# A nanobody interface on an ArsR family transcriptional regulator

The surface covered by the binder was largely helical, with an extension onto neighboring strands and a loop. It belonged to an ArsR family transcriptional regulator from Gammaproteobacteria, and the sequence used may represent one domain of that protein. The binder was a nanobody (VHH).

Target sequence: MIEVQMNKDTATKVFESLSSGIRLDVWRLLVKAGLEGMVAGQLASELDIAPNTLSFHLKAMLHAGLISVEQEGRFLRYRGNIPLMLELIGYLTEECCSGHPEQCLDMRGTANCAPEVLPPLTSCNKEGCSS

Starting nanobody: QVQLQESGGGLVQPGGSLRLSCAASGRTFSYFVASWFRQAPGKEREFVAVANLKDGSTFYADSVQGRFTVSRDDAKNTVYLQMNSLKPEDTAVYYCAIDALDDDGEWLEYWGQGTQVTVSS

This is the structural model for those sequences.
């Protein structure tokens, strides 16, 4: 069983990787592609980016764990690591609002995404909390 | 077709150094990125280093930053990985990979067969 434990070091790697417009664009395309992912040539075409520049960025994103790659013959198919991103969001919002997570509910409504893709609030003031 | 051959692996003591070579031969395509990966027994292949062959930029995994250096010799069509301050954790089969465009403009990645690096006392 693979457990991704988000911590400061992992989060820092992710932020460093996403601190590039190119890598952010790659991430968004791979999220849009979902489980199917995209081959490197498709990514280069969609982004209109020179292959040497894109390949360099893809390798850096592999190191950060943001993406994965599957070899299909001599082609490489890349996929976004969506579970890692969800864990990061949970890490960033952990214990929000000084232990008053209801204050975050309004802000979550502005995220323009389904509540099911947002991590559950980890702060709990009732019996029997579970993750 | 492109063939990659790694060399320079071997047994070395902790703190030692090795230089790996990756020589490309065969049909010449537009090579634009060279990468190094490694795979320890029972583990997945992991990224080590990448070099952009057009502009010279490099990027390294955190575990090797400051200890490993990628370089190249364009005249020999060869990429190197200089590995210093080696640790037992660096023990693995090391692979080079080269990204290239073929005659039809397809983005392909070629891999070598690997060279063993063993760091032990």
């Amino acid at each position: 069983m693979i457990e991704v434990q988000m911590n400061k070091d992992t989060a820092t790697k992710v932020f460093e990787s996403l601190s590039s417009g190119i890598r952010l664009d790659v991430w968004r395309l791979l999220v849009k592609a979902g489980l199917e992912g995209m081959v490197a040539g498709q990514l280069a075409s969609e982004l209109d980016i020179a292959p040497n520049t894109l390949s360099f960025h893809l390798k850096a994103m592999l190191h950060a764990g943001l993406i994965s790659v599957e070899q299909e013959g001599r082609f490489l198919r890349y996929r976004g690591n969506i579970p890692l991103m969800l864990e990061l969001i949970g890490y960033l919002t952990e214990e929000c609002c000084s232990g008053h997570p209801e204050q975050c509910l309004d802000m979550r409504g502005t995220a323009n995404c389904a509540p099911e893709v947002l991590p559950p609030l980890t702060s709990c003031n009732k019996e029997g909390c579970s993750s | 077709q492109v063939q990659l051959q790694e060399s320079g692996g071997g047994l070395v003591q902790p703190g030692g150094s090795l230089r790996l070579s990756c020589a490309a031969s065969g049909r010449t395509f537009s090579y634009f990125v060279a990468s190094w990966f490694r795979q320890a027994p029972g583990k997945e292949r992991e990224f080590v280093a990448v070099a952009n062959l057009k502009d010279g930029s490099t990027f390294y995994a955190d575990s090797v930053q400051g200890r490993f250096t990628v370089s190249r010799d364009d005249a020999k069509n060869t990429v190197y990985l200089q590995m210093n301050s080696l640790k037992p954790e660096d023990t693995a089969v090391y692979y080079c990979a080269i990204d290239a465009l073929d005659d039809d403009g397809e983005w392909l990645e070629y891999w070598g067969q690997g060279t063993q690096v063993t760091v032990s006392s």

All structures and effects came from comparing computed models, and none was measured. Residues are numbered sequentially along each chain, without an antibody numbering scheme. Every mutation was in the binder, and each step was made on, and compared with, the baseline, meaning the best design up to that point.

## The CDR loops along the target helix

Step 1 introduced Ser30Asp/Lys54Tyr/Glu109Gln. Ser30 in CDR1 had no consistent target contact, and Lys54 in CDR2 lay against target Asn52. Glu109 in CDR3 formed a salt bridge with target Lys59, shared a backbone hydrogen bond with target Arg74 and touched target Leu76. The predicted effect on binding was unfavorable. No reliable binding arrangement emerged, and the decline could not be assigned to any one mutation.

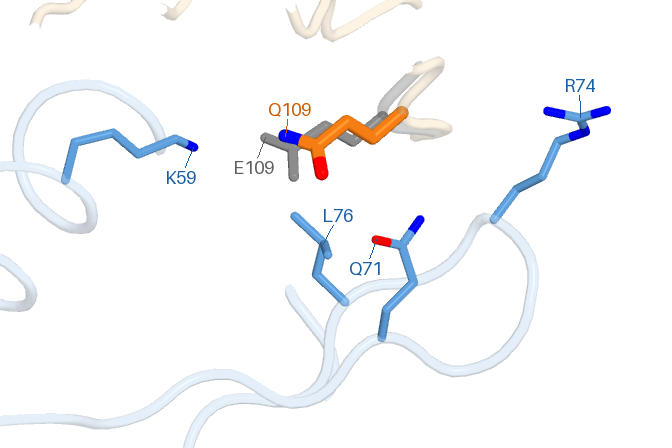
Glu109Gln with target Lys59, Gln71, Arg74 and Leu76; close-ups show the old side chain in gray, the new one in orange and target residues in blue. The close-ups each come from a single predicted structure, whose polar contacts are dashed; a bond that most other predictions lack is treated as absent in the text.

Step 2 combined Phe32Trp/Asn52Ser/Asp99Leu. Phe32 in CDR1 rested on target Pro51, Asn52 and Ser55. The binder's Asn52, in CDR2, hydrogen-bonded to the target's Asn52 and touched target Phe56. Asp99 in CDR3 hydrogen-bonded to target Ser55 and paired with target Lys59. The computed outcome for binding was a large decline. The complex could not be modelled with confidence. Removing the acid beside a lysine was one plausible cause, but the mutations were not separated.

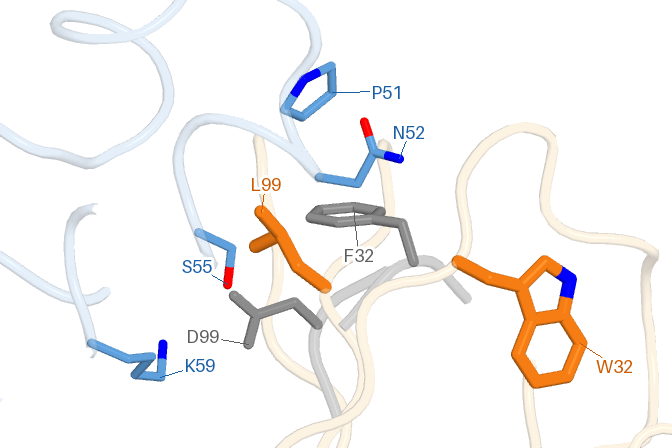
Asp99Leu and Phe32Trp with target Pro51, Asn52, Ser55 and Lys59.

Step 3 made Leu101Phe in CDR3, where the leucine lay against target Pro51. With this mutation, the binder was predicted to bind about equally well. Phenylalanine kept the proline contact, while the binder's Phe32 lost touch with target Ser55. Either hydrophobic side chain apparently covered the proline adequately. The starting design remained the baseline.

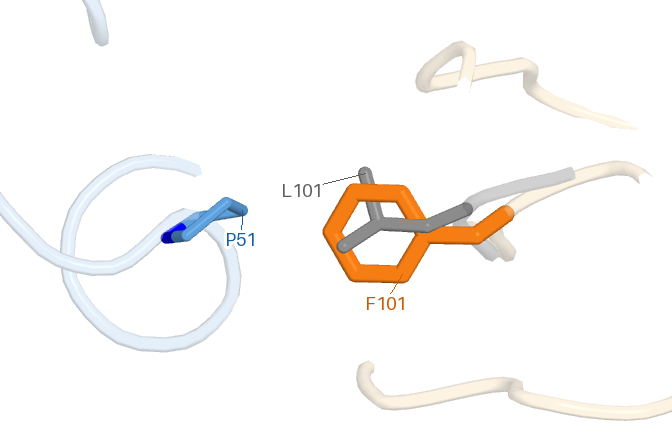
Leu101Phe with target Pro51.

Step 4 tested Phe32Leu, replacing the ring that sat on target Pro51, Asn52 and Ser55. The modelled effect on binding was favorable, and this design became the baseline. Leucine retained those contacts, and the backbones of binder Tyr31 and Leu32 gained hydrogen bonds to target Asn52. Binder Val33 exchanged that asparagine for target Phe56 and Lys59. The hydrogen bond between the two Asn52 residues was lost, as was the contact of binder Phe47 with target Lys59. The smaller side chain probably let CDR1 settle closer to the helix.

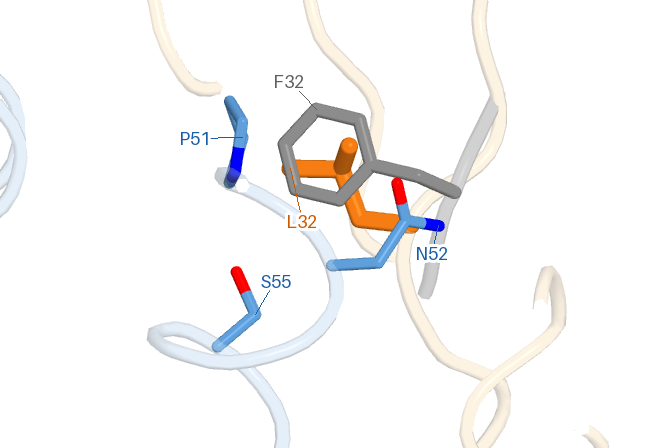
Phe32Leu with target Pro51, Asn52 and Ser55.

Step 5 repeated Leu101Phe on the new baseline, in which Leu101 still touched target Pro51. The predicted outcome for binding was a decline. Phenylalanine again met the proline, and the hydrogen bond between the Asn52 residues returned. However, the new CDR1 backbone hydrogen bonds disappeared, and binder Leu32 left target Ser55. Positions 32 and 101 both bordered the proline, so the larger ring may have displaced CDR1 in this background.

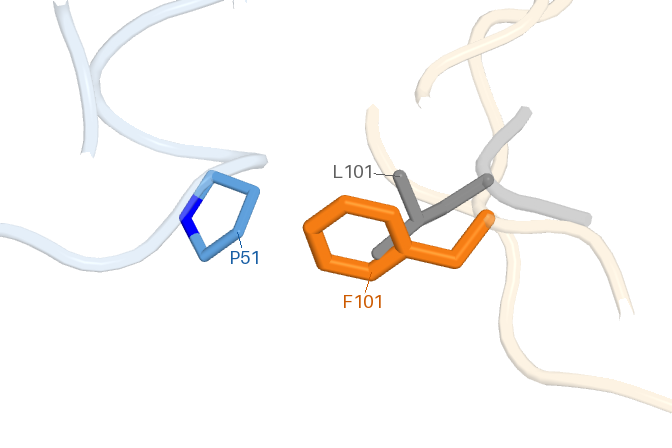
Leu101Phe with target Pro51.

## CDR3 and the region from target Lys59 to the strands

Step 6 introduced Val33Ser/Leu101Phe/Glu109Leu. Val33 in CDR1 contacted target Ser55, Phe56 and Lys59, Leu101 contacted target Pro51, and Glu109 was salt-bridged to target Lys59. The triple mutant was expected to bind better, and it was carried forward. Ser33 hydrogen-bonded to target Ser55, and Phe101 stayed on the proline. Leu109 lay against target Leu76 and made a backbone hydrogen bond to target Gln71. Binder Phe47 regained target Lys59, while Leu32 lost target Ser55.

Because Leu101Phe alone had been unfavorable on the same baseline, the gain presumably required one or both of its companions. The result also showed that the Glu109 salt bridge was dispensable in this combination.

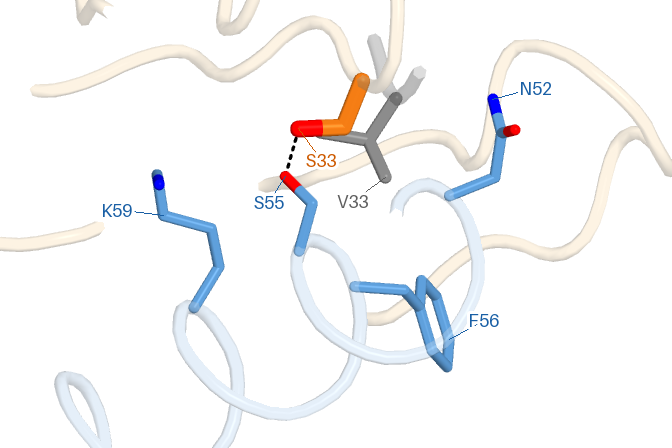
Val33Ser with target Asn52, Ser55, Phe56 and Lys59.

Step 7 made Asp99Ser. The aspartate touched target Ser55 and held a salt bridge to target Lys59. The computed effect on binding was strongly unfavorable. The model no longer placed the binder reliably. Serine is polar but uncharged, so the lysine had probably lost a partner it needed, particularly with Glu109 already gone.

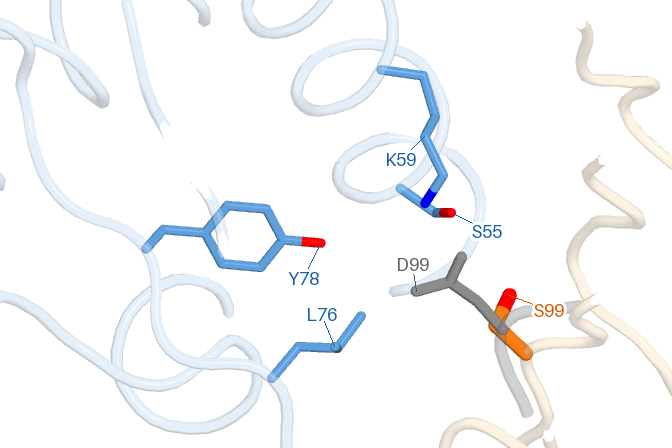
Asp99Ser with target Ser55, Lys59, Leu76 and Tyr78.

In step 8, the mutation was Glu106Trp, at a CDR3 position that lay against target Arg74 and Phe75. The predicted outcome for binding was an improvement, and the variant became the baseline. Tryptophan contacted the same residues, and binder Leu109 gained contact with target Lys59. Binder Asp102 and Asp104 lost their salt bridges to target Arg74. A broad indole ring can lie against both an arginine and a phenyl ring, and that packing may have outweighed the lost charge pairs.

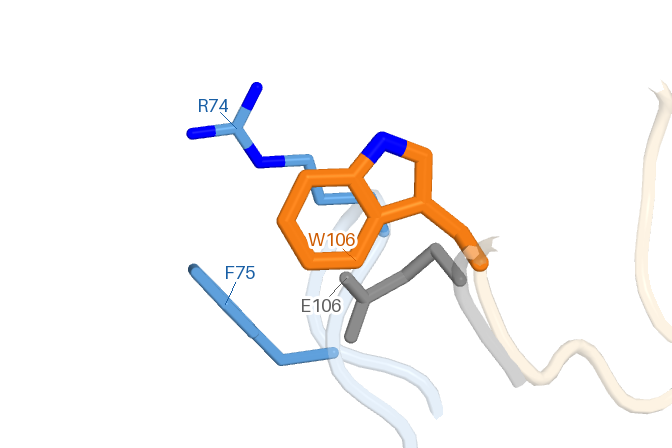
Glu106Trp with target Arg74 and Phe75.

Step 9 tested Asp99Gln, again at the residue salt-bridged to target Lys59. With this mutation, the binder was predicted to bind far worse. No dependable model of the complex was obtained. Glutamine offers hydrogen bonds and greater reach, but no charge. Together with the serine result and the leucine-containing variant of step 2, this suggested that the negative charge mattered.

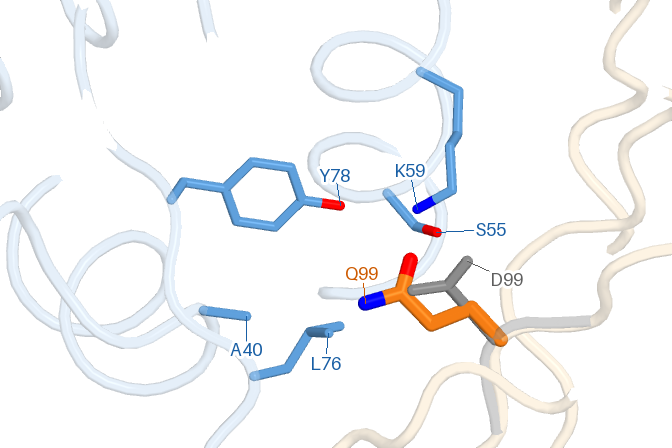
Asp99Gln, with the variant laid onto the earlier design's pose, beside target Ala40, Ser55, Lys59, Leu76 and Tyr78.

## The helical face from target Pro51 to His63

Step 10 made Thr58Met in CDR2, where threonine only grazed target Phe56. The modelled effect on binding was essentially null, and the baseline was retained. Methionine made equally marginal contact, suggesting that extra length here did not reach useful target surface.

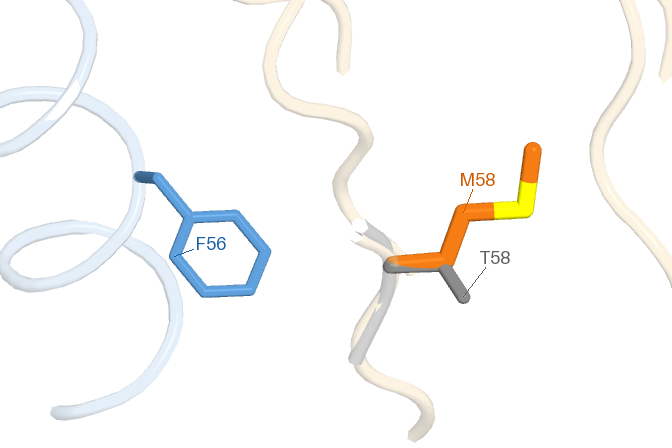
Thr58Met with target Phe56.

Step 11 introduced Asn52Leu into the binder, whose asparagine rested against target Asn52 and Phe56. The predicted outcome for binding was a steep decline. The binder's position became uncertain, leaving no new contacts to interpret. Asparagine may have suited this partly polar patch or supported the shape of CDR2. Its replacement by serine had also accompanied a large decline in step 2, though alongside other mutations.

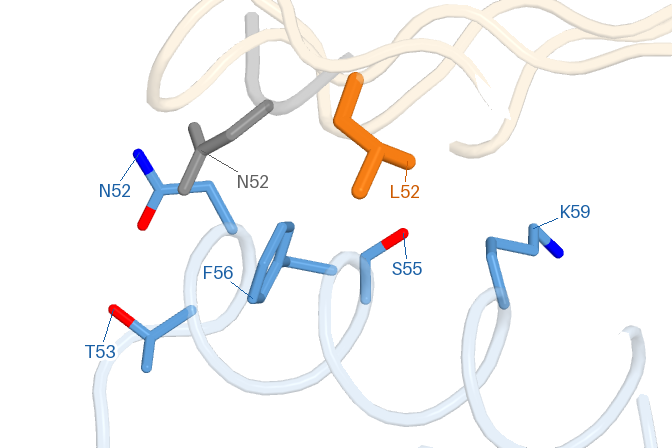
Binder Asn52Leu with target Asn52, Thr53, Ser55, Phe56 and Lys59.

Step 12 tested Leu32Tyr. Leucine lay on target Pro51 and Asn52, with a backbone hydrogen bond to the latter. The tyrosine variant was expected to bind much worse. It kept the hydrogen bond but lost the packing. Although binder Asp99 gained a hydrogen bond to target Ser55, binder Ser33, Phe37 and Ala61 lost packing against target Ser55, Leu62 and His63, respectively. The bulkier ring probably unseated the binder along the helix, consistent with leucine also outperforming phenylalanine here.

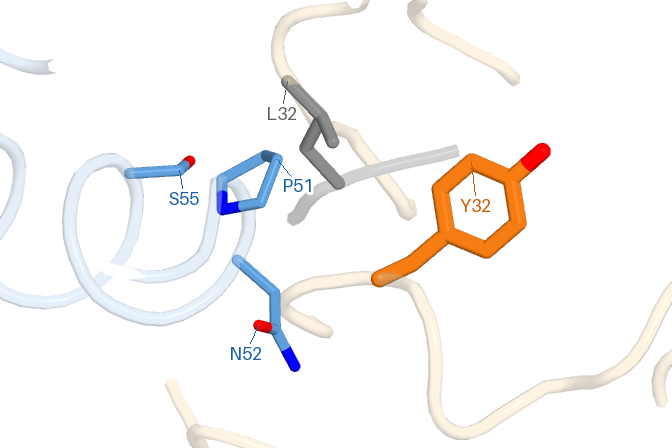
Leu32Tyr with target Pro51, Asn52 and Ser55.

Step 13 made Ser57Ala, at a CDR2 residue touching target Phe56. The computed effect on binding was close to null, so the baseline stood. Alanine preserved the contact, implying that the serine hydroxyl contributed little.

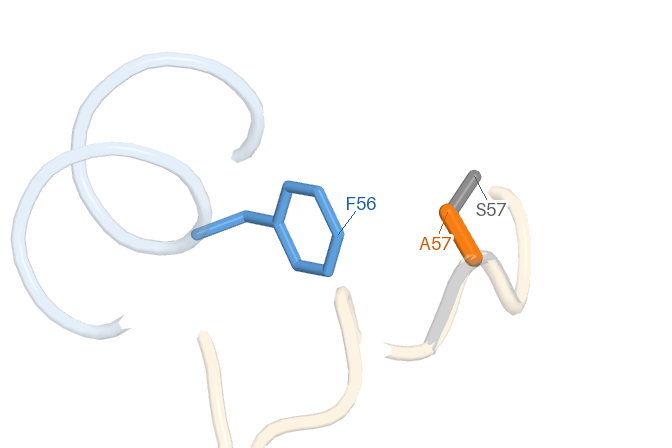
Ser57Ala with target Phe56.

In step 14, the mutation was Phe59Val in CDR2, where the ring spanned target Phe56, Ala60 and His63. The predicted outcome for binding was a large decline. Valine still touched target Phe56 and Ala60 but fell short of His63. Binder Ala61 and Asp62 also lost the histidine, including a backbone hydrogen bond from Asp62, and a new hydrogen bond between binder Asp99 and target Ser55 did not compensate. The large aromatic side chain appeared to secure this end of the interface.

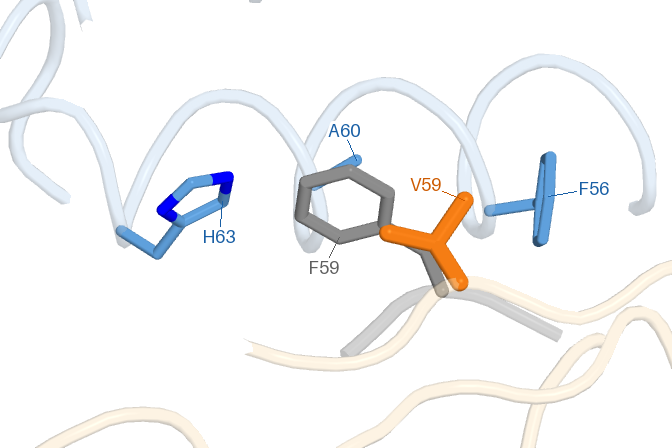
Phe59Val with target Phe56, Ala60 and His63.

Step 15 introduced Ser35Asp in CDR1, where serine made only glancing contact with target Lys59. With this mutation, the binder was predicted to bind far worse. Aspartate did contact the lysine and form a salt bridge, and binder Asp99 gained a hydrogen bond to target Ser55. However, binder Ser33, Phe37 and Phe47 lost packing against target Ser55, Leu62 and Lys59, respectively. With Asp99 already serving the lysine, another acid may have crowded the site and been costly to bury.

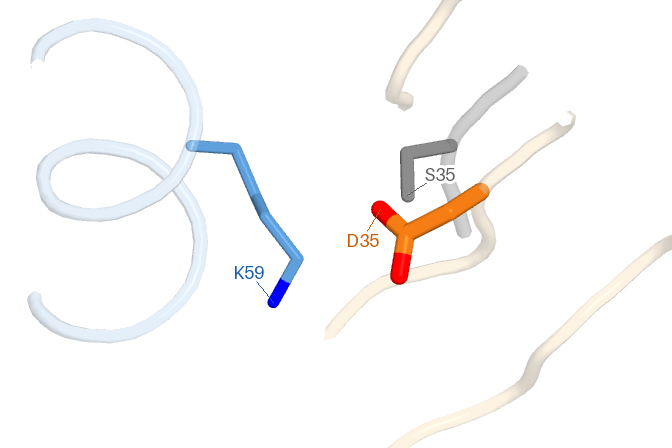
Ser35Asp with target Lys59.

Step 16 tested Thr58Leu, returning to the threonine at the fringe of target Phe56. The modelled effect on binding was about null, and the mutation was not kept. Leucine hardly reached the ring, and a new contact between binder Trp107 and target Leu76 brought no evident benefit. As with methionine, the position seemed too peripheral to reward a hydrophobic side chain.

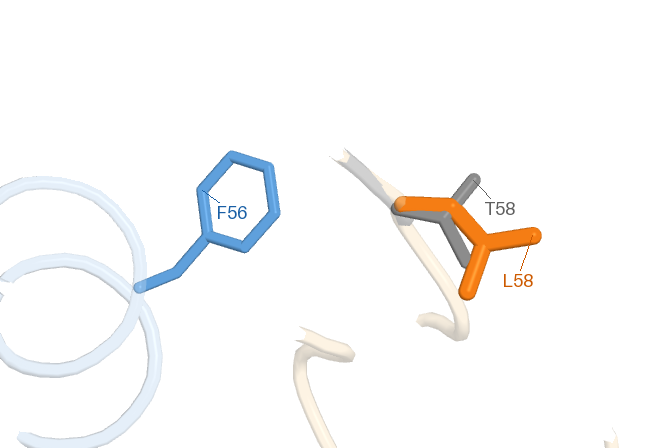
Thr58Leu with target Phe56.

Step 17 made Phe101Val, where phenylalanine covered target Pro51. The predicted outcome for binding was a decline. Valine made no consistent target contact, although binder Leu32 regained target Ser55. Leucine and phenylalanine had both reached the proline, so valine was probably too short.

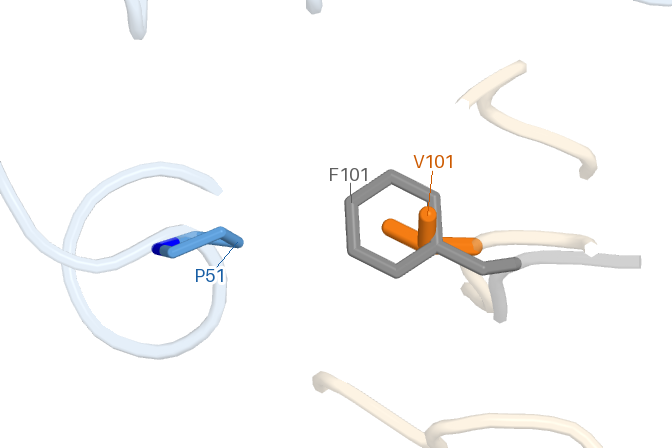
Phe101Val with target Pro51.

## The interface as a whole

The best design was that of step 8, carrying Phe32Leu/Val33Ser/Leu101Phe/Glu106Trp/Glu109Leu. It was predicted to bind far better than the starting nanobody, and its interface was modelled with confidence.

Final nanobody: QVQLQESGGGLVQPGGSLRLSCAASGRTFSYLSASWFRQAPGKEREFVAVANLKDGSTFYADSVQGRFTVSRDDAKNTVYLQMNSLKPEDTAVYYCAIDAFDDDGWWLLYWGQGTQVTVSS

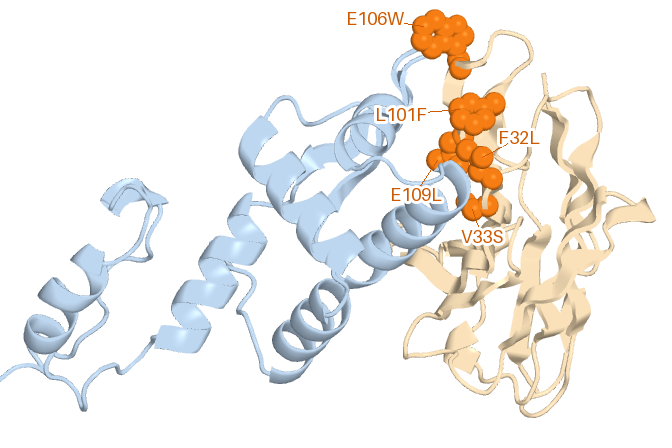
The final complex, with the target in pale blue, the binder in pale orange and the side chains that differ from the start as orange spheres.

Along the target helix, the predictions favored aspartate at binder position 99 opposite target Lys59, and a large aromatic residue at binder position 59 across target Phe56, Ala60 and His63. Near target Pro51 and Asn52, they favored leucine at binder position 32, asparagine at 52 and a hydrophobic residue at 101 long enough to reach the proline.

Toward the strands, they favored tryptophan at binder position 106 against target Arg74 and Phe75. Serine at 33 and leucine at 109 fitted well, but were supported only in combination with Phe101. Binder Phe37, Phe47, Val50 and Trp107 supplied further packing and were never varied. Binder positions 57 and 58 tolerated the substitutions tried without gain.

The predictions disfavored neutralizing binder Asp99, adding an acid at 35, placing a bulky ring at 32, putting leucine at 52 or shortening 59 or 101 to valine. Overall, they favored keeping Asp99 as the charged partner of target Lys59, flanked by closely fitted hydrophobic side chains and hydrogen bonds from CDR1.